# Substitutions at the interface of a nanobody with glutaredoxin

## The starting interface

The starting design is a nanobody (VHH) modelled against glutaredoxin from *Desulfobulbus oligotrophicus*. All structures and binding outcomes described here come from computation, not from measurement.

Target: MDAKKNTLAAEDAWNLLRTARQVLVARGKNFQVFAPQTDSKEDLLAKALGRTGNLRAPTIRINDEIWVGFSESLYARLPG

Starting nanobody: QVQLVESGGGLVQAGGSLRLSCAASGSTGSPNMYGWYRQAPGKQRELVAVIGDDGRTFYADSVEGRSTISSDNAKNTVYLQLSSLKPEDTAVYYCNALFSESPSSVINDLYWGQGTQVTVSS

A model of the two together, with the target as the first chain:
């Protein structure tokens, strides 16, 4: 994948992530919380994108949050 | 309407093994993710394992090395193989599944099963 395609993946990821009130990005066994409306776009994408420039898997939306990547603490939060 | 039904629970002696199954019905496709959770009396529900639609698996530390999650997409069924069971594994085990609302949406419908009891005797 060349630099052009990575740029498109980052724009697509941002367009998705900016629709959420909060984005929770897996980090080890825990997660870091971002507010796309106020936090740095560059900081969020640096944490949310994998080596290929695509959103880390898994990526899901629960209510007004988007969850990126897997962590035990994050998936302990599923409602219900 | 999607329904999830667990089976395979029961009474088992310590050191034993048990295979739980969870069949999803009423859906038009495979889920984005299946999960297994458990809740012991008086405790909060905890994660056991999840499996994504690409087949990658993730496990809680408490069961790593003693459990295996797998799925059969043709049957819309998720499995949890438990081995080297201990009395502290006694709990109601719940499956869940996440289904996308549409191809272009990240919004998911979350469904839970009713649970199946696993009791491990010493």
């Amino acid at each position: 994948m060349d630099a052009k395609k990575n740029t498109l993946a980052a724009e697509d990821a941002w367009n998705l992530l900016r629709t959420a009130r909060q984005v929770l990005v897996a980090r080890g066994k825990n997660f870091q919380v971002f507010a796309p409306q106020t936090d740095s776009k560059e900081d969020l994408l640096a944490k949310a994108l994998g080596r290929t420039g695509n959103l880390r898997a898994p990526t899901i939306r629960i209510n007004d949050e988007i969850w990126v990547g897997f962590s035990e603490s994050l998936y302990a939060r599923l409602p219900g | 309407q999607v329904q999830l039904v667990e089976s395979g629970g029961g009474l088992v002696q310590a050191g034993g093994s048990l295979r739980l199954s969870c069949a999803a019905s009423g859906s038009t496709g495979s889920p984005n993710m299946y999960g297994w959770y458990r809740q012991a009396p008086g405790k909060q529900r905890e994660l056991v394992a999840v499996i994504g639609d690409d087949g990658r698996t993730f496990y809680a530390d408490s069961v790593e090395g003693r459990s295996t999650i797998s799925s059969d997409n043709a049957k819309n069924t998720v499995y949890l193989q438990l081995s080297s069971l201990k009395p502290e594994d006694t709990a109601v085990y719940y499956c869940n599944a996440l289904f996308s609302e549409s191809p272009s949406s990240v919004i998911n419908d979350l469904y839970w099963g009713q649970g199946t009891q696993v009791t491990v005797s010493s």

Numbering runs sequentially along each chain, without an antibody scheme. Residues belong to the nanobody unless assigned to the target.

Met33 in CDR1, Val50 and Phe58 in CDR2, and framework residues Tyr37 and Leu47 cover a patch formed by target Pro58, Phe70 and Tyr75. Asp61 forms a salt bridge with target Lys29, while Arg45 and Trp112 hydrogen-bond to the backbone of the target's C-terminus. CDR3 reaches target Ile60, Arg61 and Pro79. Each mutant is made from, and compared with, the template, meaning the best design so far.

## The patch around target Phe70

The first mutant combines Met33Phe with Phe58Trp. Met33 lies against target Pro58 and Tyr75, and Phe58 against target Pro58 and Phe70. Predicted binding is improved, and this mutant becomes the template. Phe33 additionally reaches target Phe70, while Trp58 rests on target Phe70 and Glu72 and hydrogen-bonds to the latter. The Asp61 salt bridge is lost. Either larger ring could account for the gain.

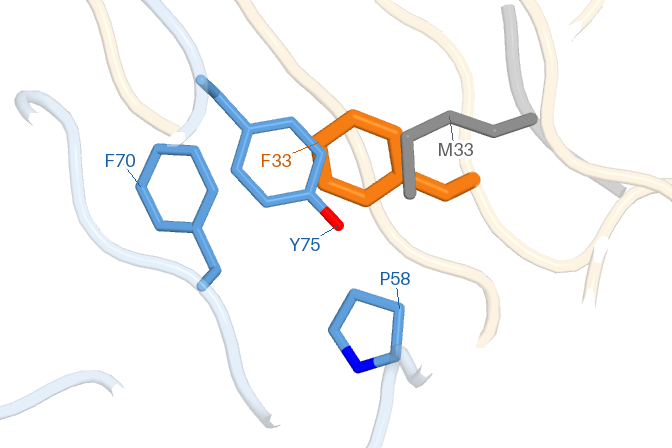
Met33Phe beside target Pro58, Phe70 and Tyr75, with the old side chain gray, the new one orange and target residues blue. Dashes in these pictures mark polar contacts in a single prediction; the text goes by what most predictions agree on, which may be fewer bonds.

Phe33Tyr is next paired with Asn108Gly in CDR3. Phe33 touches all three patch residues, and Asn108 hydrogen-bonds to the backbone of target Thr59. The predicted effect is negative. Tyr33 loses target Pro58, and Gly108 keeps only the main-chain bond. A hydroxyl in a nonpolar patch or a looser loop may be responsible.

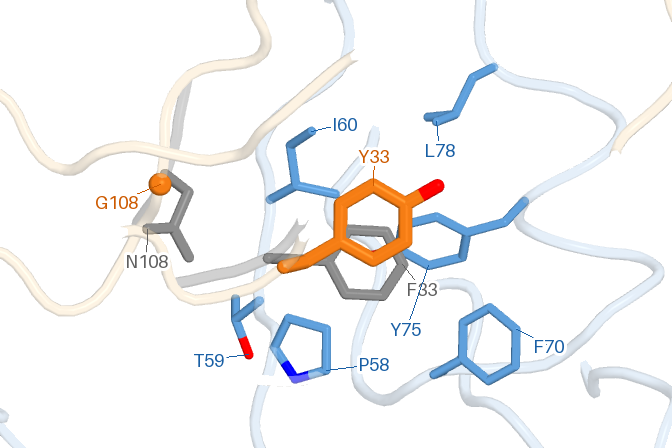
Phe33Tyr and Asn108Gly with target Pro58, Thr59, Ile60, Phe70, Tyr75 and Leu78.

Phe33Met returns the ring on the patch to the starting side chain. Predicted binding is improved, giving a new template. Met33 touches the same three target residues, perhaps fitting them better through its flexibility, and Pro103 gains a backbone hydrogen bond to target Asn6. Phe58Trp is now the only difference from the start, so it accounts for the gain to this point.

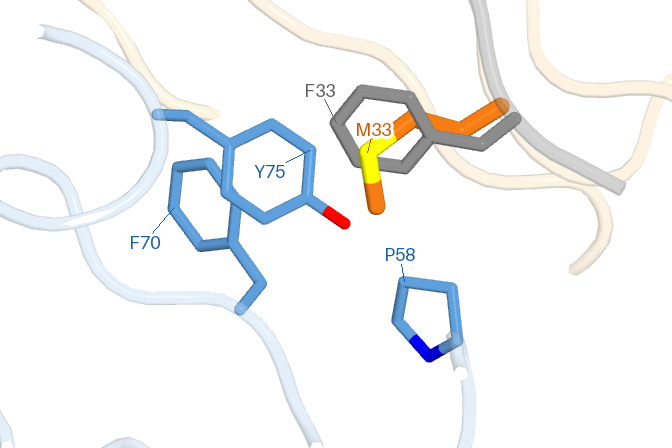
Phe33Met against target Pro58, Phe70 and Tyr75.

## CDR2, CDR3 and the target's N-terminal segment

Asp53Thr alters a CDR2 residue that forms a salt bridge with target Lys5, and the accompanying Asn96Gly alters a CDR3 residue that grazes target Leu78. Predicted binding is sharply reduced. Neither new residue holds a contact, and Tyr37 stops resting on target Tyr75. The cause could be the lost charge pair or weaker support at the base of CDR3.

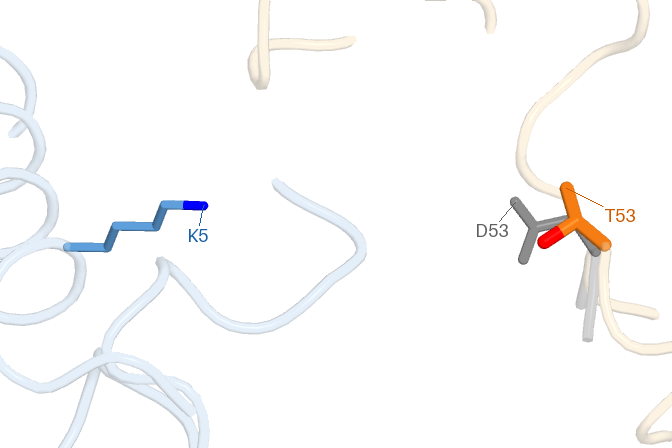
Asp53Thr near target Lys5.

Ser104Met and Ser105Leu enlarge two CDR3 serines that only brush target Asn6. The pair has a negative predicted effect. Both new side chains make merely glancing contacts, and Trp58 loses its hydrogen bond to target Glu72. The added hydrophobic surface probably finds nowhere to bury itself.

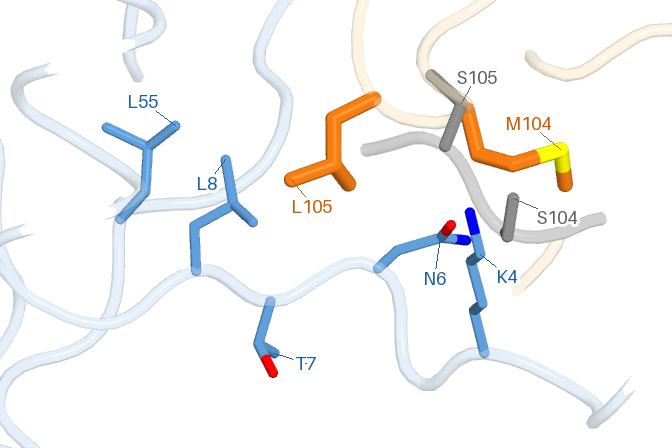
Ser104Met and Ser105Leu with target Lys4, Asn6, Thr7, Leu8 and Leu55.

Ile107Val shortens a CDR3 side chain resting on target Leu16. Predicted binding is essentially unchanged, and the template is retained. Val107 keeps that contact. Asn108 gains a main-chain bond to target Arg61, which may offset the loop's lost contacts with target Asn6 and Thr7.

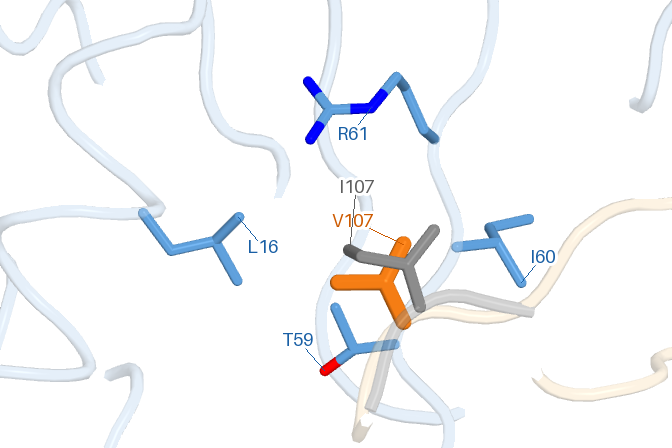
Ile107Val among target Leu16, Thr59, Ile60 and Arg61.

Asn108Val replaces a residue bonded to the backbone of target Thr59 through both main chain and side chain. The predicted effect is neutral, so the substitution is not carried forward. Val108 preserves the main-chain bond and leans on target Ile60, apparently trading a polar contact for a comparable nonpolar one.

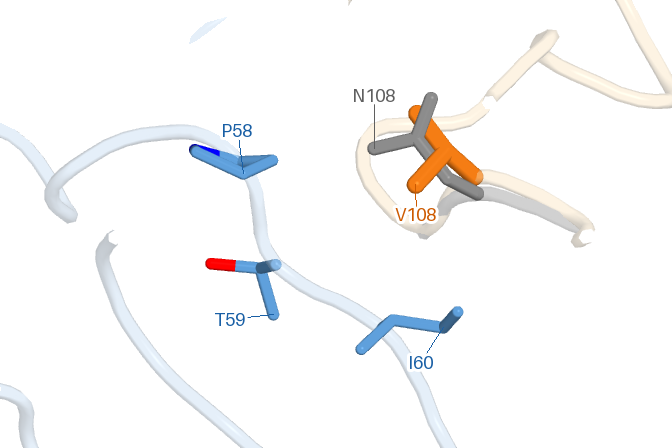
Asn108Val beside target Pro58, Thr59 and Ile60.

Ser105Thr adds a methyl group to a residue in marginal contact with target Asn6. Predicted binding is reduced. The contacts stay the same and offer no explanation.

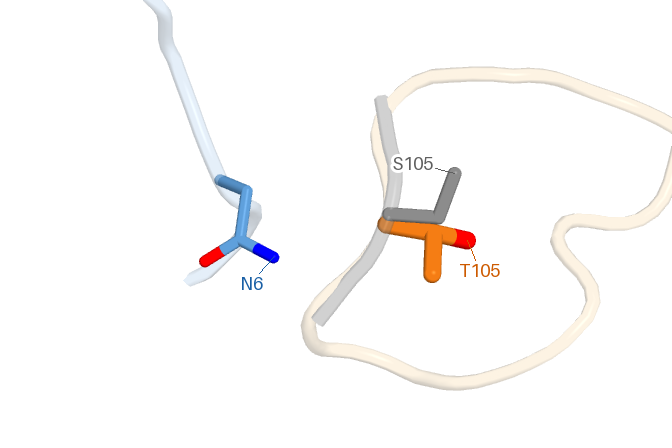
Ser105Thr near target Asn6.

Pro103Lys replaces the CDR3 proline whose backbone hydrogen-bonds to target Asn6. Here the predicted effect is negative. Lys103 finds no stable partner, and Val106 loses target Asn6 and Thr7. Proline's rigidity may help shape this loop.

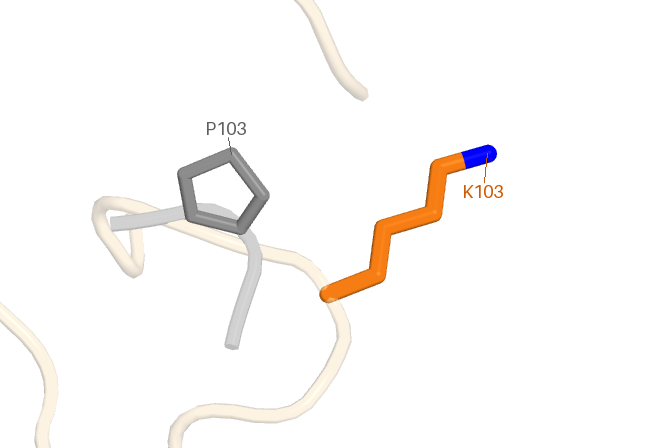
Pro103Lys, with no target residue near enough to be drawn.

Asp53Met removes the charge paired with target Lys5. This leaves predicted binding about the same, and the template stands. Met53 makes no lasting contact, so the salt bridge appears dispensable. The earlier large loss therefore more likely reflects Asn96Gly, or threonine specifically at position 53.

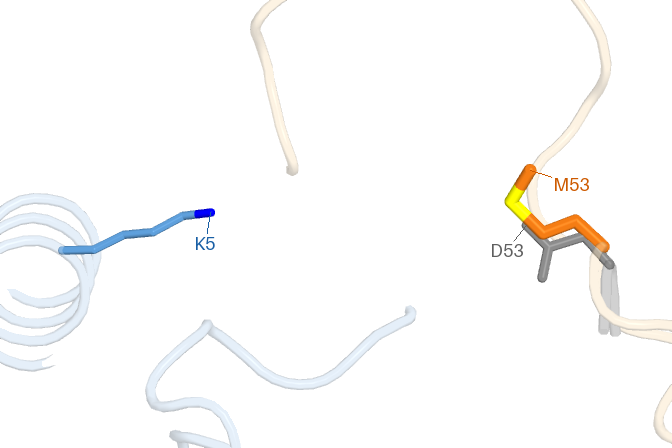
Asp53Met near target Lys5.

## The surface between target Pro58 and Leu78

Leu98Trp and Ser105Gln are introduced together in CDR3, where Leu98 contacts target Pro58 and Tyr75 and Ser105 skims target Asn6. The predicted effect is strongly negative. The nanobody shifts on the target: Trp98 meets target Tyr75 and Leu78, Gln105 grazes target Thr59, and Met33 and Val50 both lose target Phe70. The bulky indole may push the binder off the patch, although Gln105 could contribute.

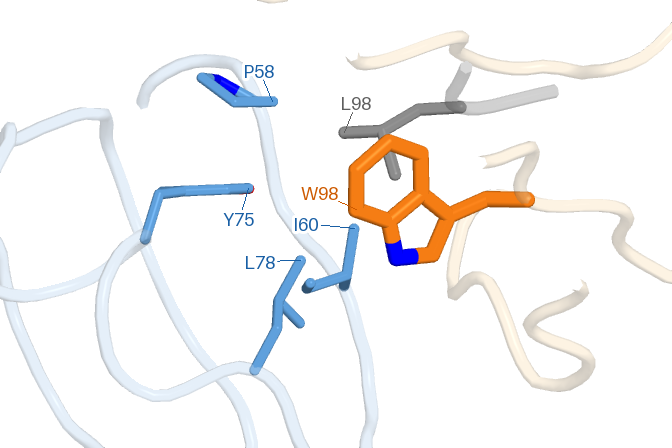
Leu98Trp with target Pro58, Ile60, Tyr75 and Leu78.

Gly52Phe adds a side chain at a CDR2 position without steady target contact, and Leu110Val trims a CDR3 residue touching target Leu78. Predicted binding is improved, and both substitutions enter the template. Phe52 covers target Pro58 and Phe70, while Val110 retains target Leu78. Asp61 regains its salt bridge, although Trp58 loses its hydrogen bond. Fuller burial of the patch by Phe52 is a plausible reason, but neither substitution is tested alone.

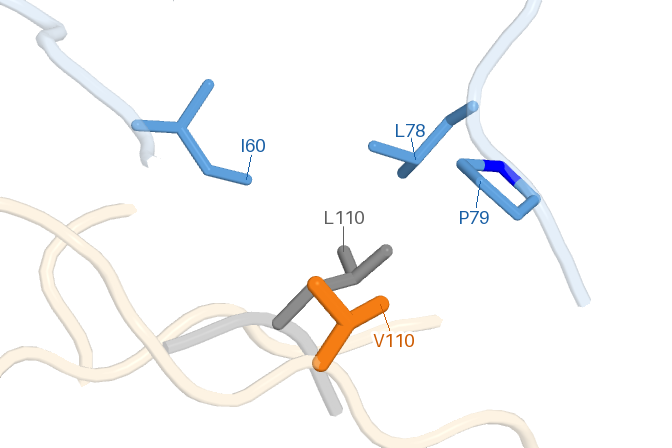
Leu110Val beside target Ile60, Leu78 and Pro79.

## CDR3 along the target's Thr59–Arg61 strand

Ser105Thr is now combined with Ile107Phe. In this template Ser105 brushes target Thr59, while Ile107 forms main-chain hydrogen bonds with target Thr59 and Arg61 and rests on target Ile60. A large reduction in predicted binding follows. Thr105 has no steady contact, and Phe107 only grazes target Arg61, with the strand pairing gone. The ring may fit poorly, though Ser105Thr was itself unfavorable on the previous template.

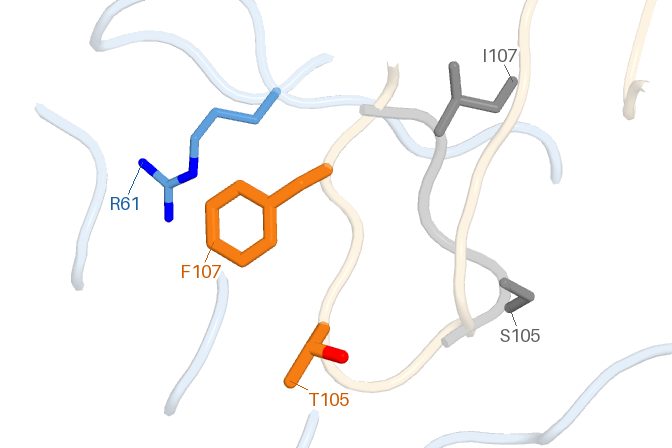
Ile107Phe and Ser105Thr near target Arg61, with the old binder superposed on the new pose.

Ile107Thr alone makes the same strand-pairing residue smaller and polar. Predicted binding is reduced. Thr107 loses both main-chain bonds and the contact with target Ile60, keeping only a slight touch on target Arg61. Nonpolar contact here probably helps hold the two backbones together.

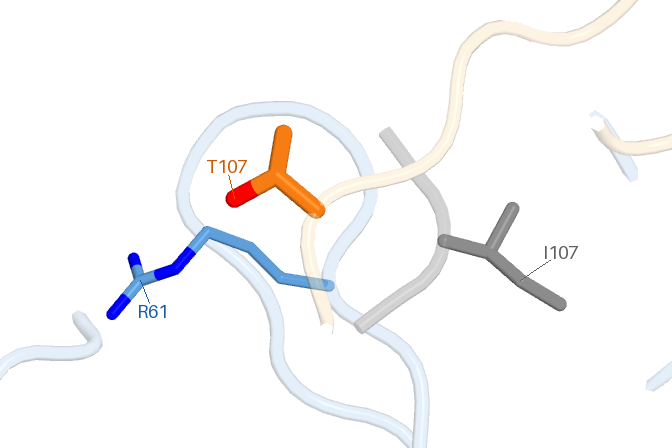
Ile107Thr near target Arg61, with the old binder superposed on the new pose.

Leu98Asn and Ile107Leu alter the residues resting on target Leu78 and Ile60, respectively. Their predicted effect is negative. Asn98 moves to target Ile60. Leu107 touches target Leu16, Thr59, Ile60, Arg61 and Ile66 but lacks the main-chain bonds, and the Asp61 salt bridge disappears. The wider contact seemingly fails to compensate for lost pairing or for a polar group at position 98.

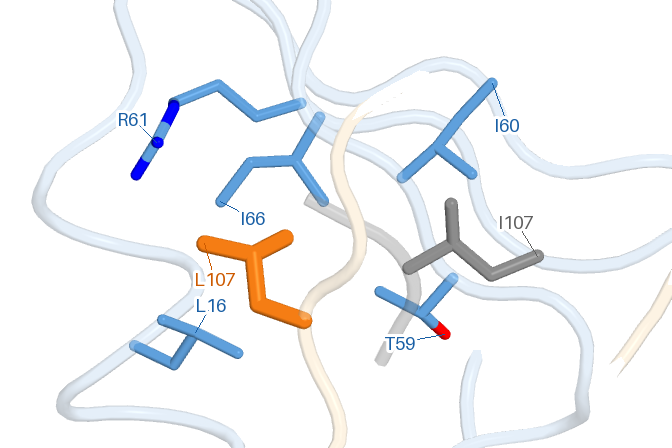
Ile107Leu among target Leu16, Thr59, Ile60, Arg61 and Ile66, with the old binder superposed on the new pose.

Leu98Phe and Ile107Glu place a ring and a charge at those same two nonpolar contacts. Predicted binding is greatly reduced. Phe98 reaches target Ile60, Tyr75 and Leu78, but Glu107 loses the strand pairing and only brushes target Arg61, forming no salt bridge. A carboxylate probably suits this site poorly, and crowding by Phe98 may add to the loss.

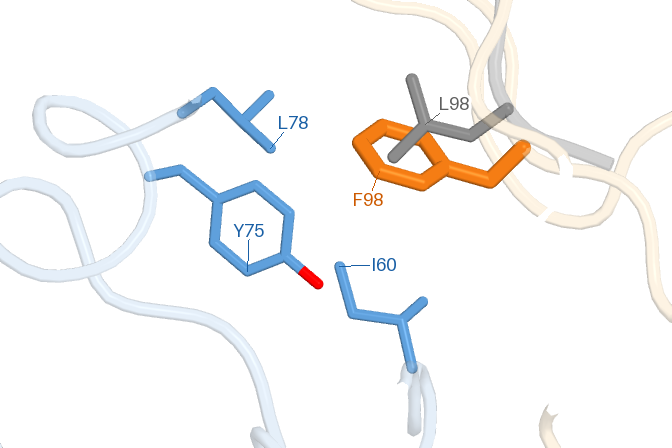
Leu98Phe with target Ile60, Tyr75 and Leu78.

## The resulting interface

The best design overall carries Gly52Phe, Phe58Trp and Leu110Val. Its predicted binding is greatly improved over the start, and its interface is modelled with confidence.

Final nanobody: QVQLVESGGGLVQAGGSLRLSCAASGSTGSPNMYGWYRQAPGKQRELVAVIFDDGRTWYADSVEGRSTISSDNAKNTVYLQLSSLKPEDTAVYYCNALFSESPSSVINDVYWGQGTQVTVSS

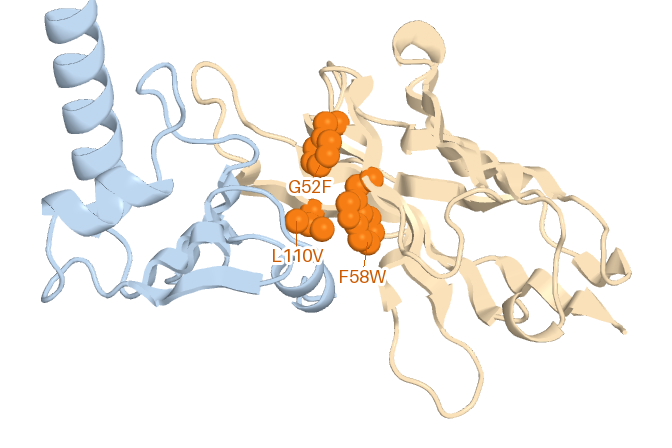
The final complex, with the target pale blue, the binder pale orange and side chains that differ from the start as orange spheres.

## What the target wants from a binder

The predictions favor nonpolar coverage of target Pro58, Phe70 and Tyr75. Tryptophan suits nanobody position 58, methionine does better than phenylalanine at 33, and phenylalanine at 52 is favored in combination with Val110. Tyr37, Leu47 and Val50 complete this surface. Leu98, Val110 and Trp112 surround target Leu78, while Arg45 and Trp112 hydrogen-bond to the target's C-terminal backbone.

Along target Thr59–Arg61, the predictions favor main-chain pairing supported by isoleucine at 107, where valine is tolerated on an earlier template. Pro103 and Ser105 are best retained, whereas the charge on Asp53 appears optional.

Threonine at 105 or 107 is unfavorable even alone. Aromatic rings at 98 or 107, glutamate at 107 and glycine at 96 also warrant avoiding, with the caveat that each accompanies a large predicted loss only in a double mutant.